Nanobody variants against an archaeal L7Ae-family protein

A surface rich in aspartate, glutamate and lysine poses an awkward chemical problem. Its charged groups are comfortable in water, and a binder that covers them has to repay the cost of stripping that water away. The site here is such a surface, a stretch of helix, loop and strand with a few hydrophobic residues among the charges, on an archaeal ribosomal protein L7Ae/L30e/S12e/Gadd45 domain-containing protein.

The target sequence is: MSVKELKEGIEEGKVVFGIKQALKVGKKAKNIFIAKDTRDSTVEKLEKAELAFDVLKSKEDLTKELNLDFACEVFCLYQGVSHKGAK

The starting nanobody (VHH) is: QVQLVESGGALVQPGGSLRLSCAASGFTVNTAYMRWYRQAPGKEREWVAAISSDGRYTTYEDSVKGRFTISRDDARNTVYLQMNSLKPEDTAVYYCAATVRERAPGTSRPEWYNHWGQGTQVTVSS

A model of the two together, with the target as the first chain:
Amino acid sequence: MSVKELKEGIEEGKVVFGIKQALKVGKKAKNIFIAKDTRDSTVEKLEKAELAFDVLKSKEDLTKELNLDFACEVFCLYQGVSHKGAK
Amino acid sequence: QVQLVESGGALVQPGGSLRLSCAASGFTVNTAYMRWYRQAPGKEREWVAAISSDGRYTTYEDSVKGRFTISRDDARNTVYLQMNSLKPEDTAVYYCAATVRERAPGTSRPEWYNHWGQGTQVTVSS
């Protein structure tokens, strides 16, 4: 899994940010990614929720590559099929 | 030095069963998040199954639920993937992966790192 997939998902509006939002999506997620400097407690929450994840780059590197205004530990990509006809 | 060595890939008929093994060295599997991935020809690598570091939680990709079981033997430092009711679409190279908390050279604190095995070929003939 790659930063490219995550970047494409952000551009398509298919990504939610942070552990709280990732847990709300839960098993509906296509992919969950974490920064390599993610806190142990955050990883423990993903495990207890039975959610798989992949490790990417540091928060700093991801902030730069994804052009974000904030640092983020957890990124949750929705399923690839869109049904957003009204948007 | 972290190593993951998959084994058990074979040619099997549809409906057959196969058990893959992933022997780990350089860390203990009960301190890592162990996973299986697969990659079919011309496709991107996809996640298949995961087991939590304490072994209490397992999770599966929807297309393999009820057919595949991830498990682990801490005494042998080995992770398994039991594959039942195999289908031609299960044909792929299967990879073991470990997410381990490590202090890499030049870092001041531990971080999460991915390690991958070399893969083992599973072919389900139609």
């Amino acid at each position: 899994m790659s930063v490219k997939e995550l970047k494409e998902g952000i551009e398509e509006g298919k990504v939610v940010f942070g552990i709280k939002q990732a847990l709300k999506v839960g098993k509906k997620a296509k992919n969950i990614f974490i920064a390599k400097d993610t806190r142990d407690s955050t990883v423990e929450k993903l495990e207890k929720a039975e959610l798989a994840f992949d490790v990417l780059k540091s928060k700093e590197d991801l902030t730069k590559e994804l052009n974000l205004d904030f640092a983020c530990e957890v990124f949750c990509l929705y399923q690839g099929v869109s049904h957003k006809g009204a948007k | 030095q972290v190593q993951l060595v998959e084994s058990g890939g074979a040619l099997v008929q549809p409906g057959g069963s196969l058990r893959l093994s992933c022997a780990a060295s350089g860390f203990t599997v009960n301190t890592a998040y162990m996973r299986w991935y697969r990659q079919a020809p011309g496709k991107e690598r996809e996640w298949v199954a995961a087991i939590s570091s304490d072994g209490r939680y397992t999770t599966y990709e929807d297309s393999v639920k009820g057919r595949f079981t991830i498990s682990r033997d801490d005494a042998r430092n080995t992770v398994y993937l039991q594959m039942n009711s195999l289908k031609p679409e299960d044909t792929a190279v299967y990879y073991c992966a470990a997410t381990v908390r490590e202090r890499a050279p030049g870092t001041s604190r531990p971080e999460w790192y991915n390690h991958w095995g070399q893969g083992t070929q599973v072919t389900v003939s139609s």

Residues are numbered sequentially along each chain, without an antibody numbering scheme. All structures and binding changes are computational predictions, not measurements. Each variant is made from the current lead and compared with it, beginning with the starting design.

The first variant carries S108D, at a CDR3 serine that has no steady contact with the target. Predicted binding is essentially unchanged. The aspartate finds no lasting partner either, which probably explains why the added charge matters so little. The starting design remains the current lead.

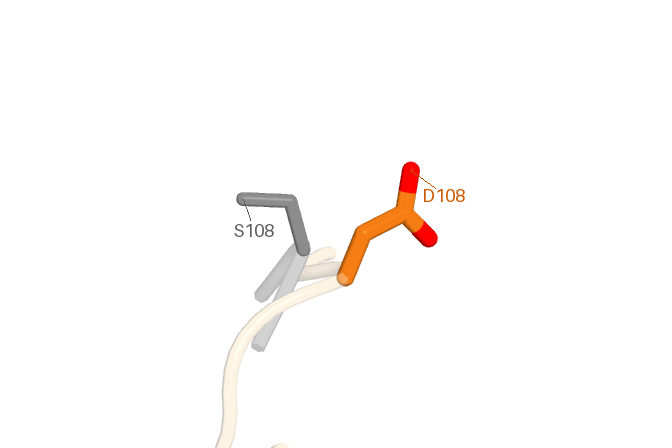
The S108D site, with the old side chain gray and the new one orange; target residues, blue in the close-ups, are too distant to be drawn here. Only one of the repeated predictions is pictured each time, with dashes for its possible hydrogen bonds; only those that persist from model to model count as bonds in the text.

In CDR1, Y33L replaces a tyrosine that rests against the target's Glu47 and Phe53. This variant is predicted to bind about as well as the current lead, and it is not kept. Leucine touches the same residues, and elsewhere the binder's Glu111 gains a contact with the target's Asp37. An aromatic ring seems dispensable at position 33.

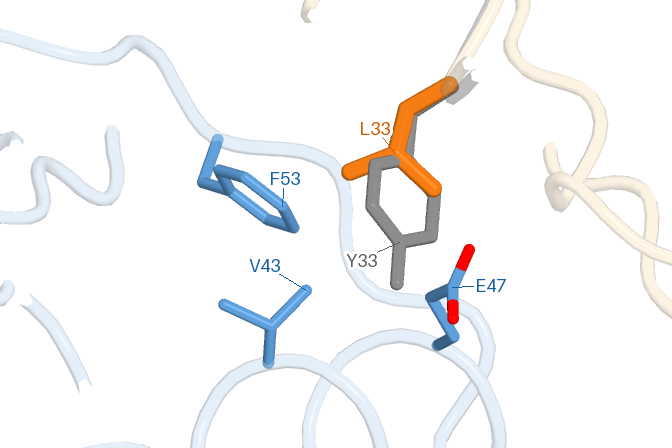
Y33L beside the target's Val43, Glu47 and Phe53.

The next variant combines R35S and S52H. The binder's Arg35 forms a salt bridge with Asp54 and a hydrogen bond to the backbone of Phe53, both on the target strand, while its Ser52 lies against Glu47 on the target helix. The pair is predicted to impair binding and is set aside. The complex cannot be modelled reliably, so the new contacts are unknown. Serine is probably too short to do the arginine's work, and histidine may crowd the helix, but either mutation could be responsible.

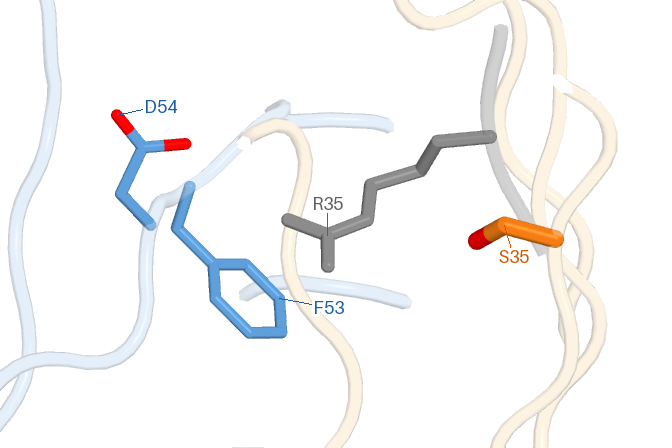
R35S with the target's Phe53 and Asp54.

E111Q and W112Y change neighbours in CDR3. Glu111 forms a salt bridge with the target's Lys36 but also sits near the negative charge of its Asp37. Trp112 spreads over the target's Lys36, Thr38, Asp40, Val43 and Val55, with a hydrogen bond to the Thr38 backbone and a main-chain hydrogen bond to Lys36. Together the mutations are predicted to stabilize the complex, and this variant becomes the current lead.

Tyr112 keeps the main-chain bond and the contacts with both valines, and it now hydrogen-bonds to Asp40. Gln111 touches Lys36 and Asp37 with neither the salt bridge nor the repulsion, and the binder's Tyr33 gains a hydrogen bond to the target's Phe53 backbone. Tyrosine plausibly suits a hydrophobic patch with a carboxylate at its rim, though its contribution cannot be separated from the glutamine's.

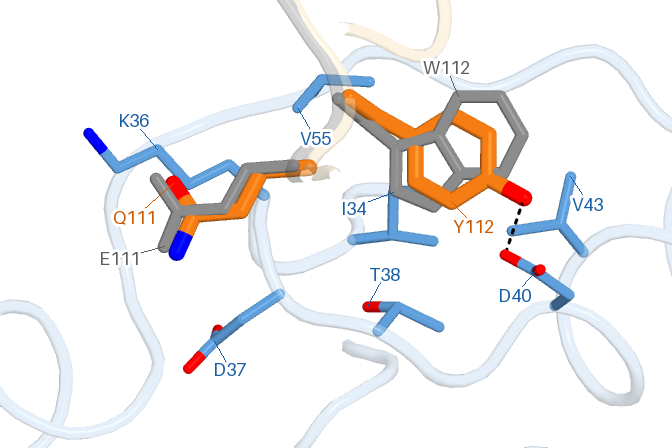
W112Y and E111Q among the target's Lys36, Asp37, Thr38, Asp40, Val43 and Val55.

Y33V comes paired with T58G. In the current lead, Tyr33 touches the target's Glu47 and Phe53 and hydrogen-bonds to the backbone at Leu51 and Phe53, whereas Thr58 only grazes the target's Glu50. The variant is predicted to bind more weakly, and no dependable pose emerges. Since leucine is tolerated at position 33 in the starting design, loss of the ring alone is an unlikely cause. The short, branched valine may fit poorly, or glycine may loosen CDR2.

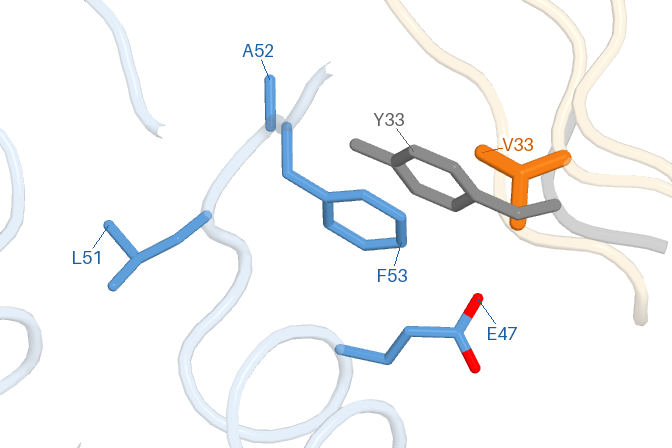
Y33V near the target's Glu47, Leu51, Ala52 and Phe53.

With Y57K, a lysine replaces the CDR2 tyrosine lying across the target's Glu47, Lys48 and Glu50. The mutation is predicted to destabilize the complex. Lysine still reaches Lys48 and Glu50 but loses Glu47, and the binder's Thr59 gives up its hydrogen bond to the Glu50 backbone. A positive charge looks attractive beside these glutamates, yet no salt bridge appears, and a flexible chain probably covers the surface less well than tyrosine.

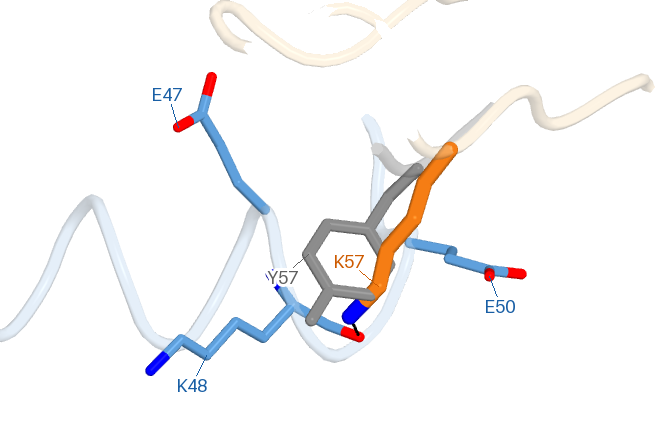
Y57K against the target's Glu47, Lys48 and Glu50.

Y112I exchanges the tyrosine that covers the target's Val43 and Val55, hydrogen-bonds to Asp40 and pairs its backbone with that of Lys36. This variant is predicted to bind far more weakly. Its placement on the target is too uncertain to read contacts from, but the single mutation shows how sensitive the position is. Isoleucine lacks the reach and hydroxyl of tyrosine, and its branching near the backbone may disturb the main-chain pairing. Hydrophobicity alone appears insufficient.

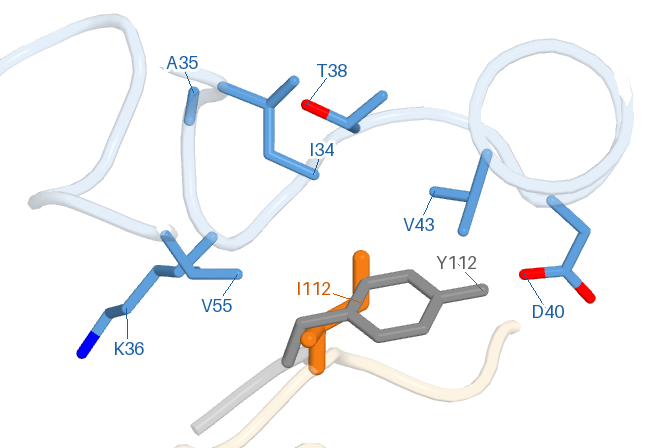
Y112I with target residues including Lys36, Asp40, Val43 and Val55.

Back in CDR2, S52E alters the serine that sits against the target's Glu47. Weaker binding is predicted. The new glutamate touches Glu47, bringing like charges together, while the binder's Ser53 loses its backbone hydrogen bond to that residue and Tyr57 loses contact with it too. Repulsion is a reasonable explanation, although the disturbed neighbours suggest that size also matters.

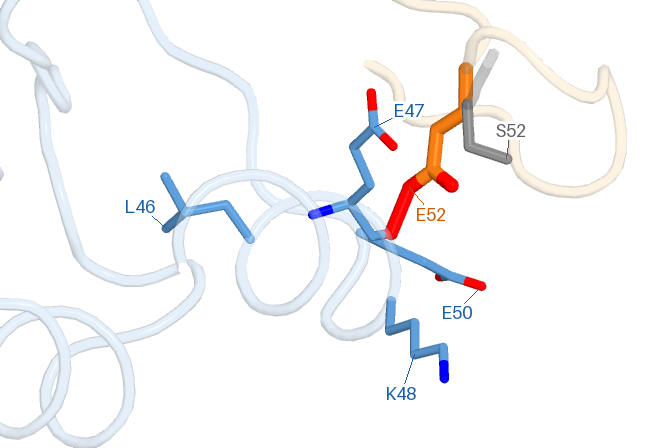
S52E beside the target's Leu46, Glu47, Lys48 and Glu50.

T59F and N114V alter two polar residues with similar jobs. Thr59 touches the target's Glu50, Asn114 touches its Val55, and each hydrogen-bonds to its partner's backbone. The combination is predicted to impair binding severely, and it yields no trustworthy structure. Neither new side chain can make a hydrogen bond, so target backbone groups may be left unsatisfied, and phenylalanine may also be too bulky. How the loss divides between the two is unknown.

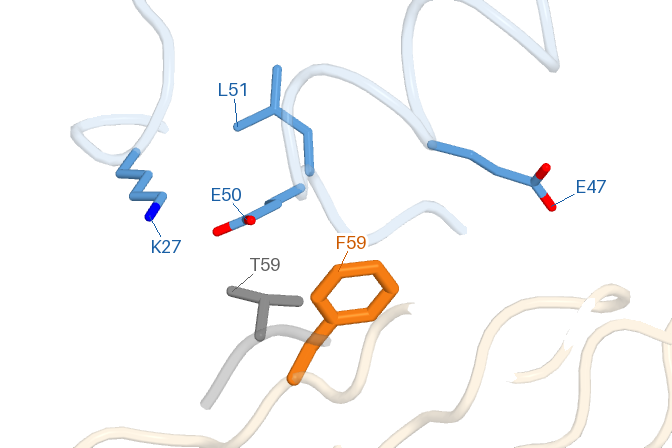
T59F near the target's Lys27, Glu47, Glu50 and Leu51.

Y33N puts a small amide in place of the tyrosine that contacts the target's Glu47 and Phe53 and bonds to the nearby backbone. Predicted binding hardly moves, so the current lead keeps its tyrosine. Asn33 hydrogen-bonds to Glu47 and still touches Phe53, while the binder's Thr99 loses contact with the target's Val55. Tyrosine, leucine and asparagine apparently offer comparable ways of occupying this spot.

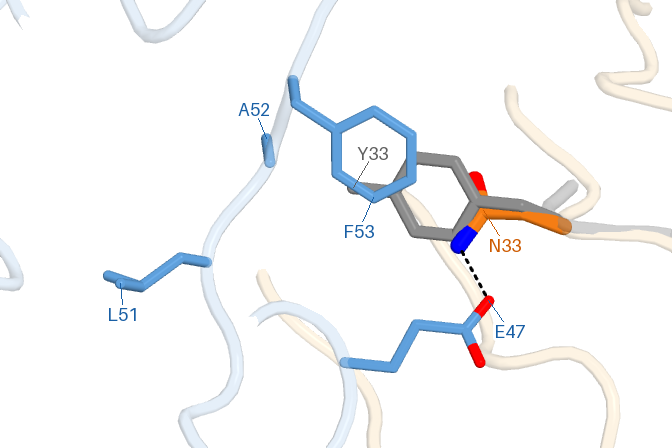
Y33N with the target's Glu47, Leu51, Ala52 and Phe53.

Two arginines change together in R35L and R101H. Arg35 engages the target's Asp54 and the Phe53 backbone, and Arg101 in CDR3 forms a salt bridge with the target's Asp40. These mutations are predicted to destabilize the complex, whose geometry is left uncertain. Lost charge pairing is a likely cause, since leucine is neutral and histidine mostly so. Both variants lacking Arg35 fare worse, but each carries a second mutation that could account for it.

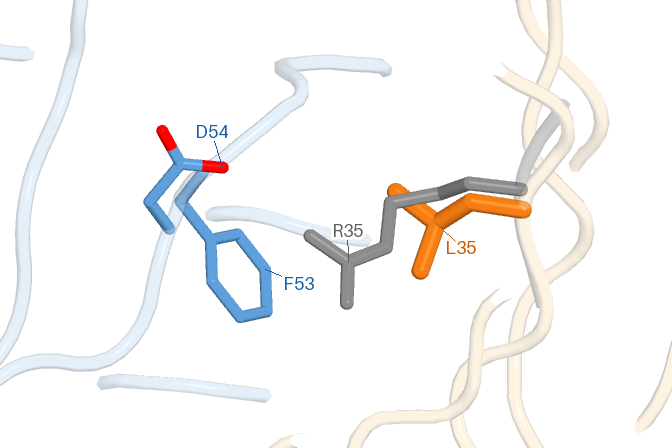
R35L beside the target's Phe53 and Asp54.

Y57L places an aliphatic side chain where tyrosine spans the target's Glu47, Lys48 and Glu50. The variant is predicted to bind more weakly. Like lysine, leucine retains Lys48 and Glu50, misses Glu47 and costs the binder's Thr59 its hydrogen bond to the target backbone. The same pattern from such different side chains suggests that the missing tyrosine matters more than the replacement's charge.

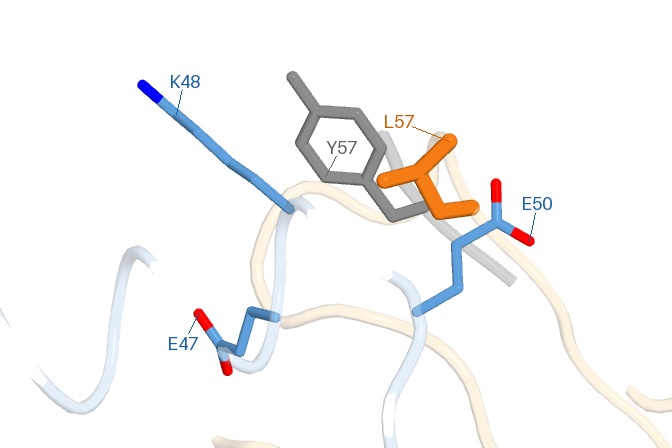
Y57L against the target's Glu47, Lys48 and Glu50.

In CDR3, Y113D changes a tyrosine that only brushes the target's Lys36. The effect on predicted binding is negligible, and the mutation is not carried forward. Asp113 does form a salt bridge with Lys36, but the attraction may do little more than repay the cost of taking both charges partly out of water.

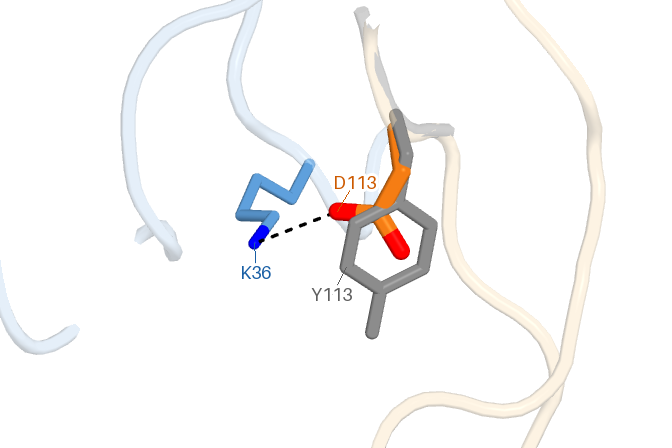
Y113D with the target's Lys36.

T99I replaces a CDR3 threonine that touches the target's Val55. It is predicted to improve binding greatly, and it joins E111Q and W112Y in the current lead. Ile99 lies along Phe53, Asp54 and Val55 of the target strand, although the binder's Tyr33 loses its hydrogen bond to the Phe53 backbone. Isoleucine keeps threonine's branched shape while trading the hydroxyl for a larger nonpolar group, so the gain probably comes from burying more of the strand's hydrophobic surface.

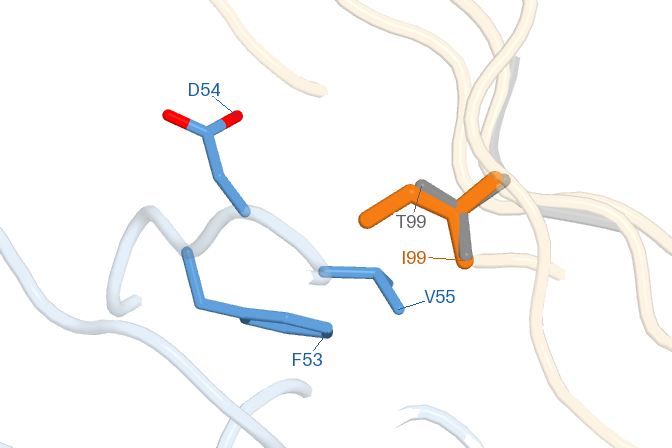
T99I alongside the target's Phe53, Asp54 and Val55.

The next variant combines R101K with Q111E, which restores the starting glutamate. Arg101 pairs with the target's Asp40, and Gln111 touches its Lys36 and Asp37. This variant is predicted to bind more tightly and becomes the current lead. Lys101 preserves the salt bridge to Asp40, while Glu111 regains the one to Lys36, along with the unfavorable approach to Asp37.

The restored charge pair may help, or lysine may fit better than arginine. Position 111 has now changed in opposite directions in two improved variants, each time with a partner mutation, so neither glutamate nor glutamine is established as the better residue.

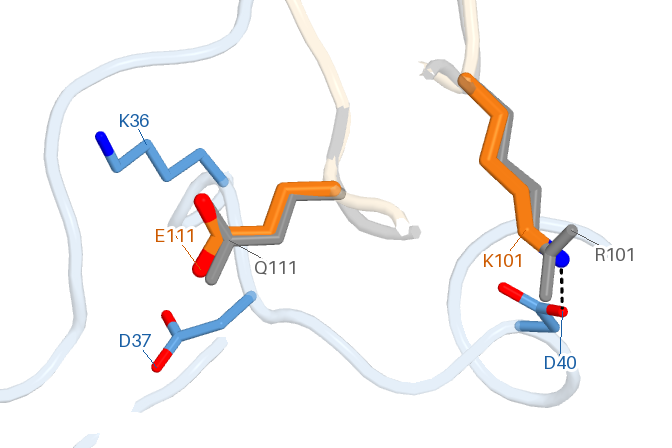
Q111E and R101K with the target's Lys36, Asp37 and Asp40.

Y57F and K101E remove the hydroxyl from the tyrosine covering the target's Glu47, Lys48 and Glu50, and reverse the charge facing its Asp40. The pair is predicted to impair binding. Phe57 touches only Glu50, and Glu101 sets a negative charge beside Asp40 where there was a salt bridge. A close approach between the binder's Lys65 and the target's Lys27 also disappears, apparently without enough benefit to compensate. Reduced coverage and the new repulsion could both contribute.

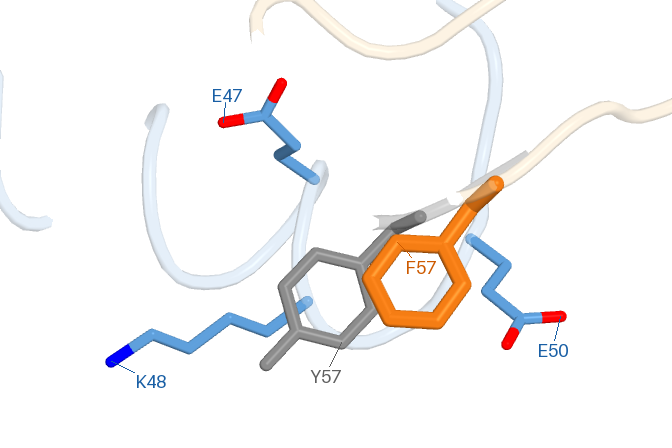
Y57F near the target's Glu47, Lys48 and Glu50.

S52R introduces a long, positive side chain where serine meets the target's Glu47. It is predicted to destabilize the complex greatly. Arg52 does form a salt bridge with Glu47 and touches Lys48, but the binder's Tyr57 loses contact with both, and its Tyr33 loses the hydrogen bond to the target's Leu51 backbone. Larger residues of either charge thus do worse here, which suggests that position 52 must stay small to let its neighbours reach the target.

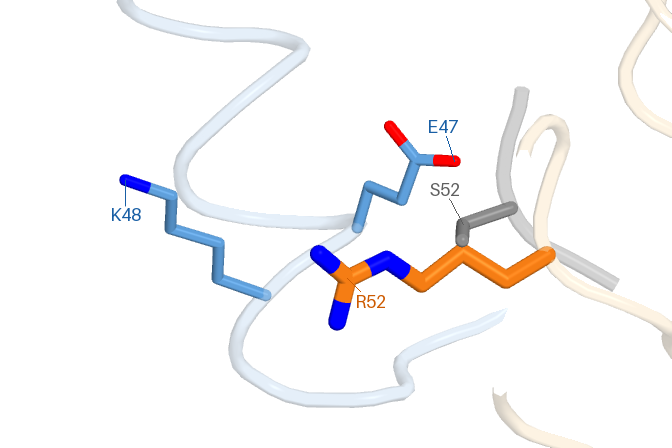
S52R beside the target's Glu47 and Lys48.

The best design of the series carries T99I, R101K and W112Y, with position 111 back at glutamate. It is predicted to bind far more tightly than the starting design, and its interface is modelled with confidence.

Its sequence is: QVQLVESGGALVQPGGSLRLSCAASGFTVNTAYMRWYRQAPGKEREWVAAISSDGRYTTYEDSVKGRFTISRDDARNTVYLQMNSLKPEDTAVYYCAAIVKERAPGTSRPEYYNHWGQGTQVTVSS

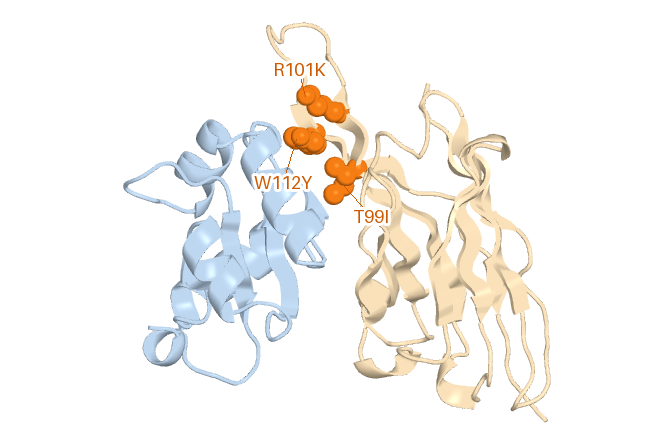
The whole final complex, with the target pale blue, the binder pale orange and the side chains that differ from the start as orange spheres.

The predictions favor a binder that covers this target's hydrophobic residues while offering polar partners to the charges and backbone around them. In CDR3, the clearest preferences are isoleucine at 99, along the target strand, and an aromatic residue at 112, over the target's Val43 and Val55, where tyrosine also reaches Asp40. Paired mutations give more tentative support to a positive residue at 101 facing the target's Asp40, arginine at 35 facing its Asp54, and small hydrogen-bonding side chains at 59 and 114. Against the target helix, the favored arrangement is a small serine at 52 with tyrosine at 57.

Binder positions 33, 108 and 113 allow some latitude, and the choice at 111 remains open. The predictions argue against bulk at 52, an aliphatic replacement for the tyrosine at 57 or 112, and probably a negative charge at 52 or 101. They also give little reason to add a salt bridge for its own sake, especially where the new side chain displaces contacts that its neighbours already make.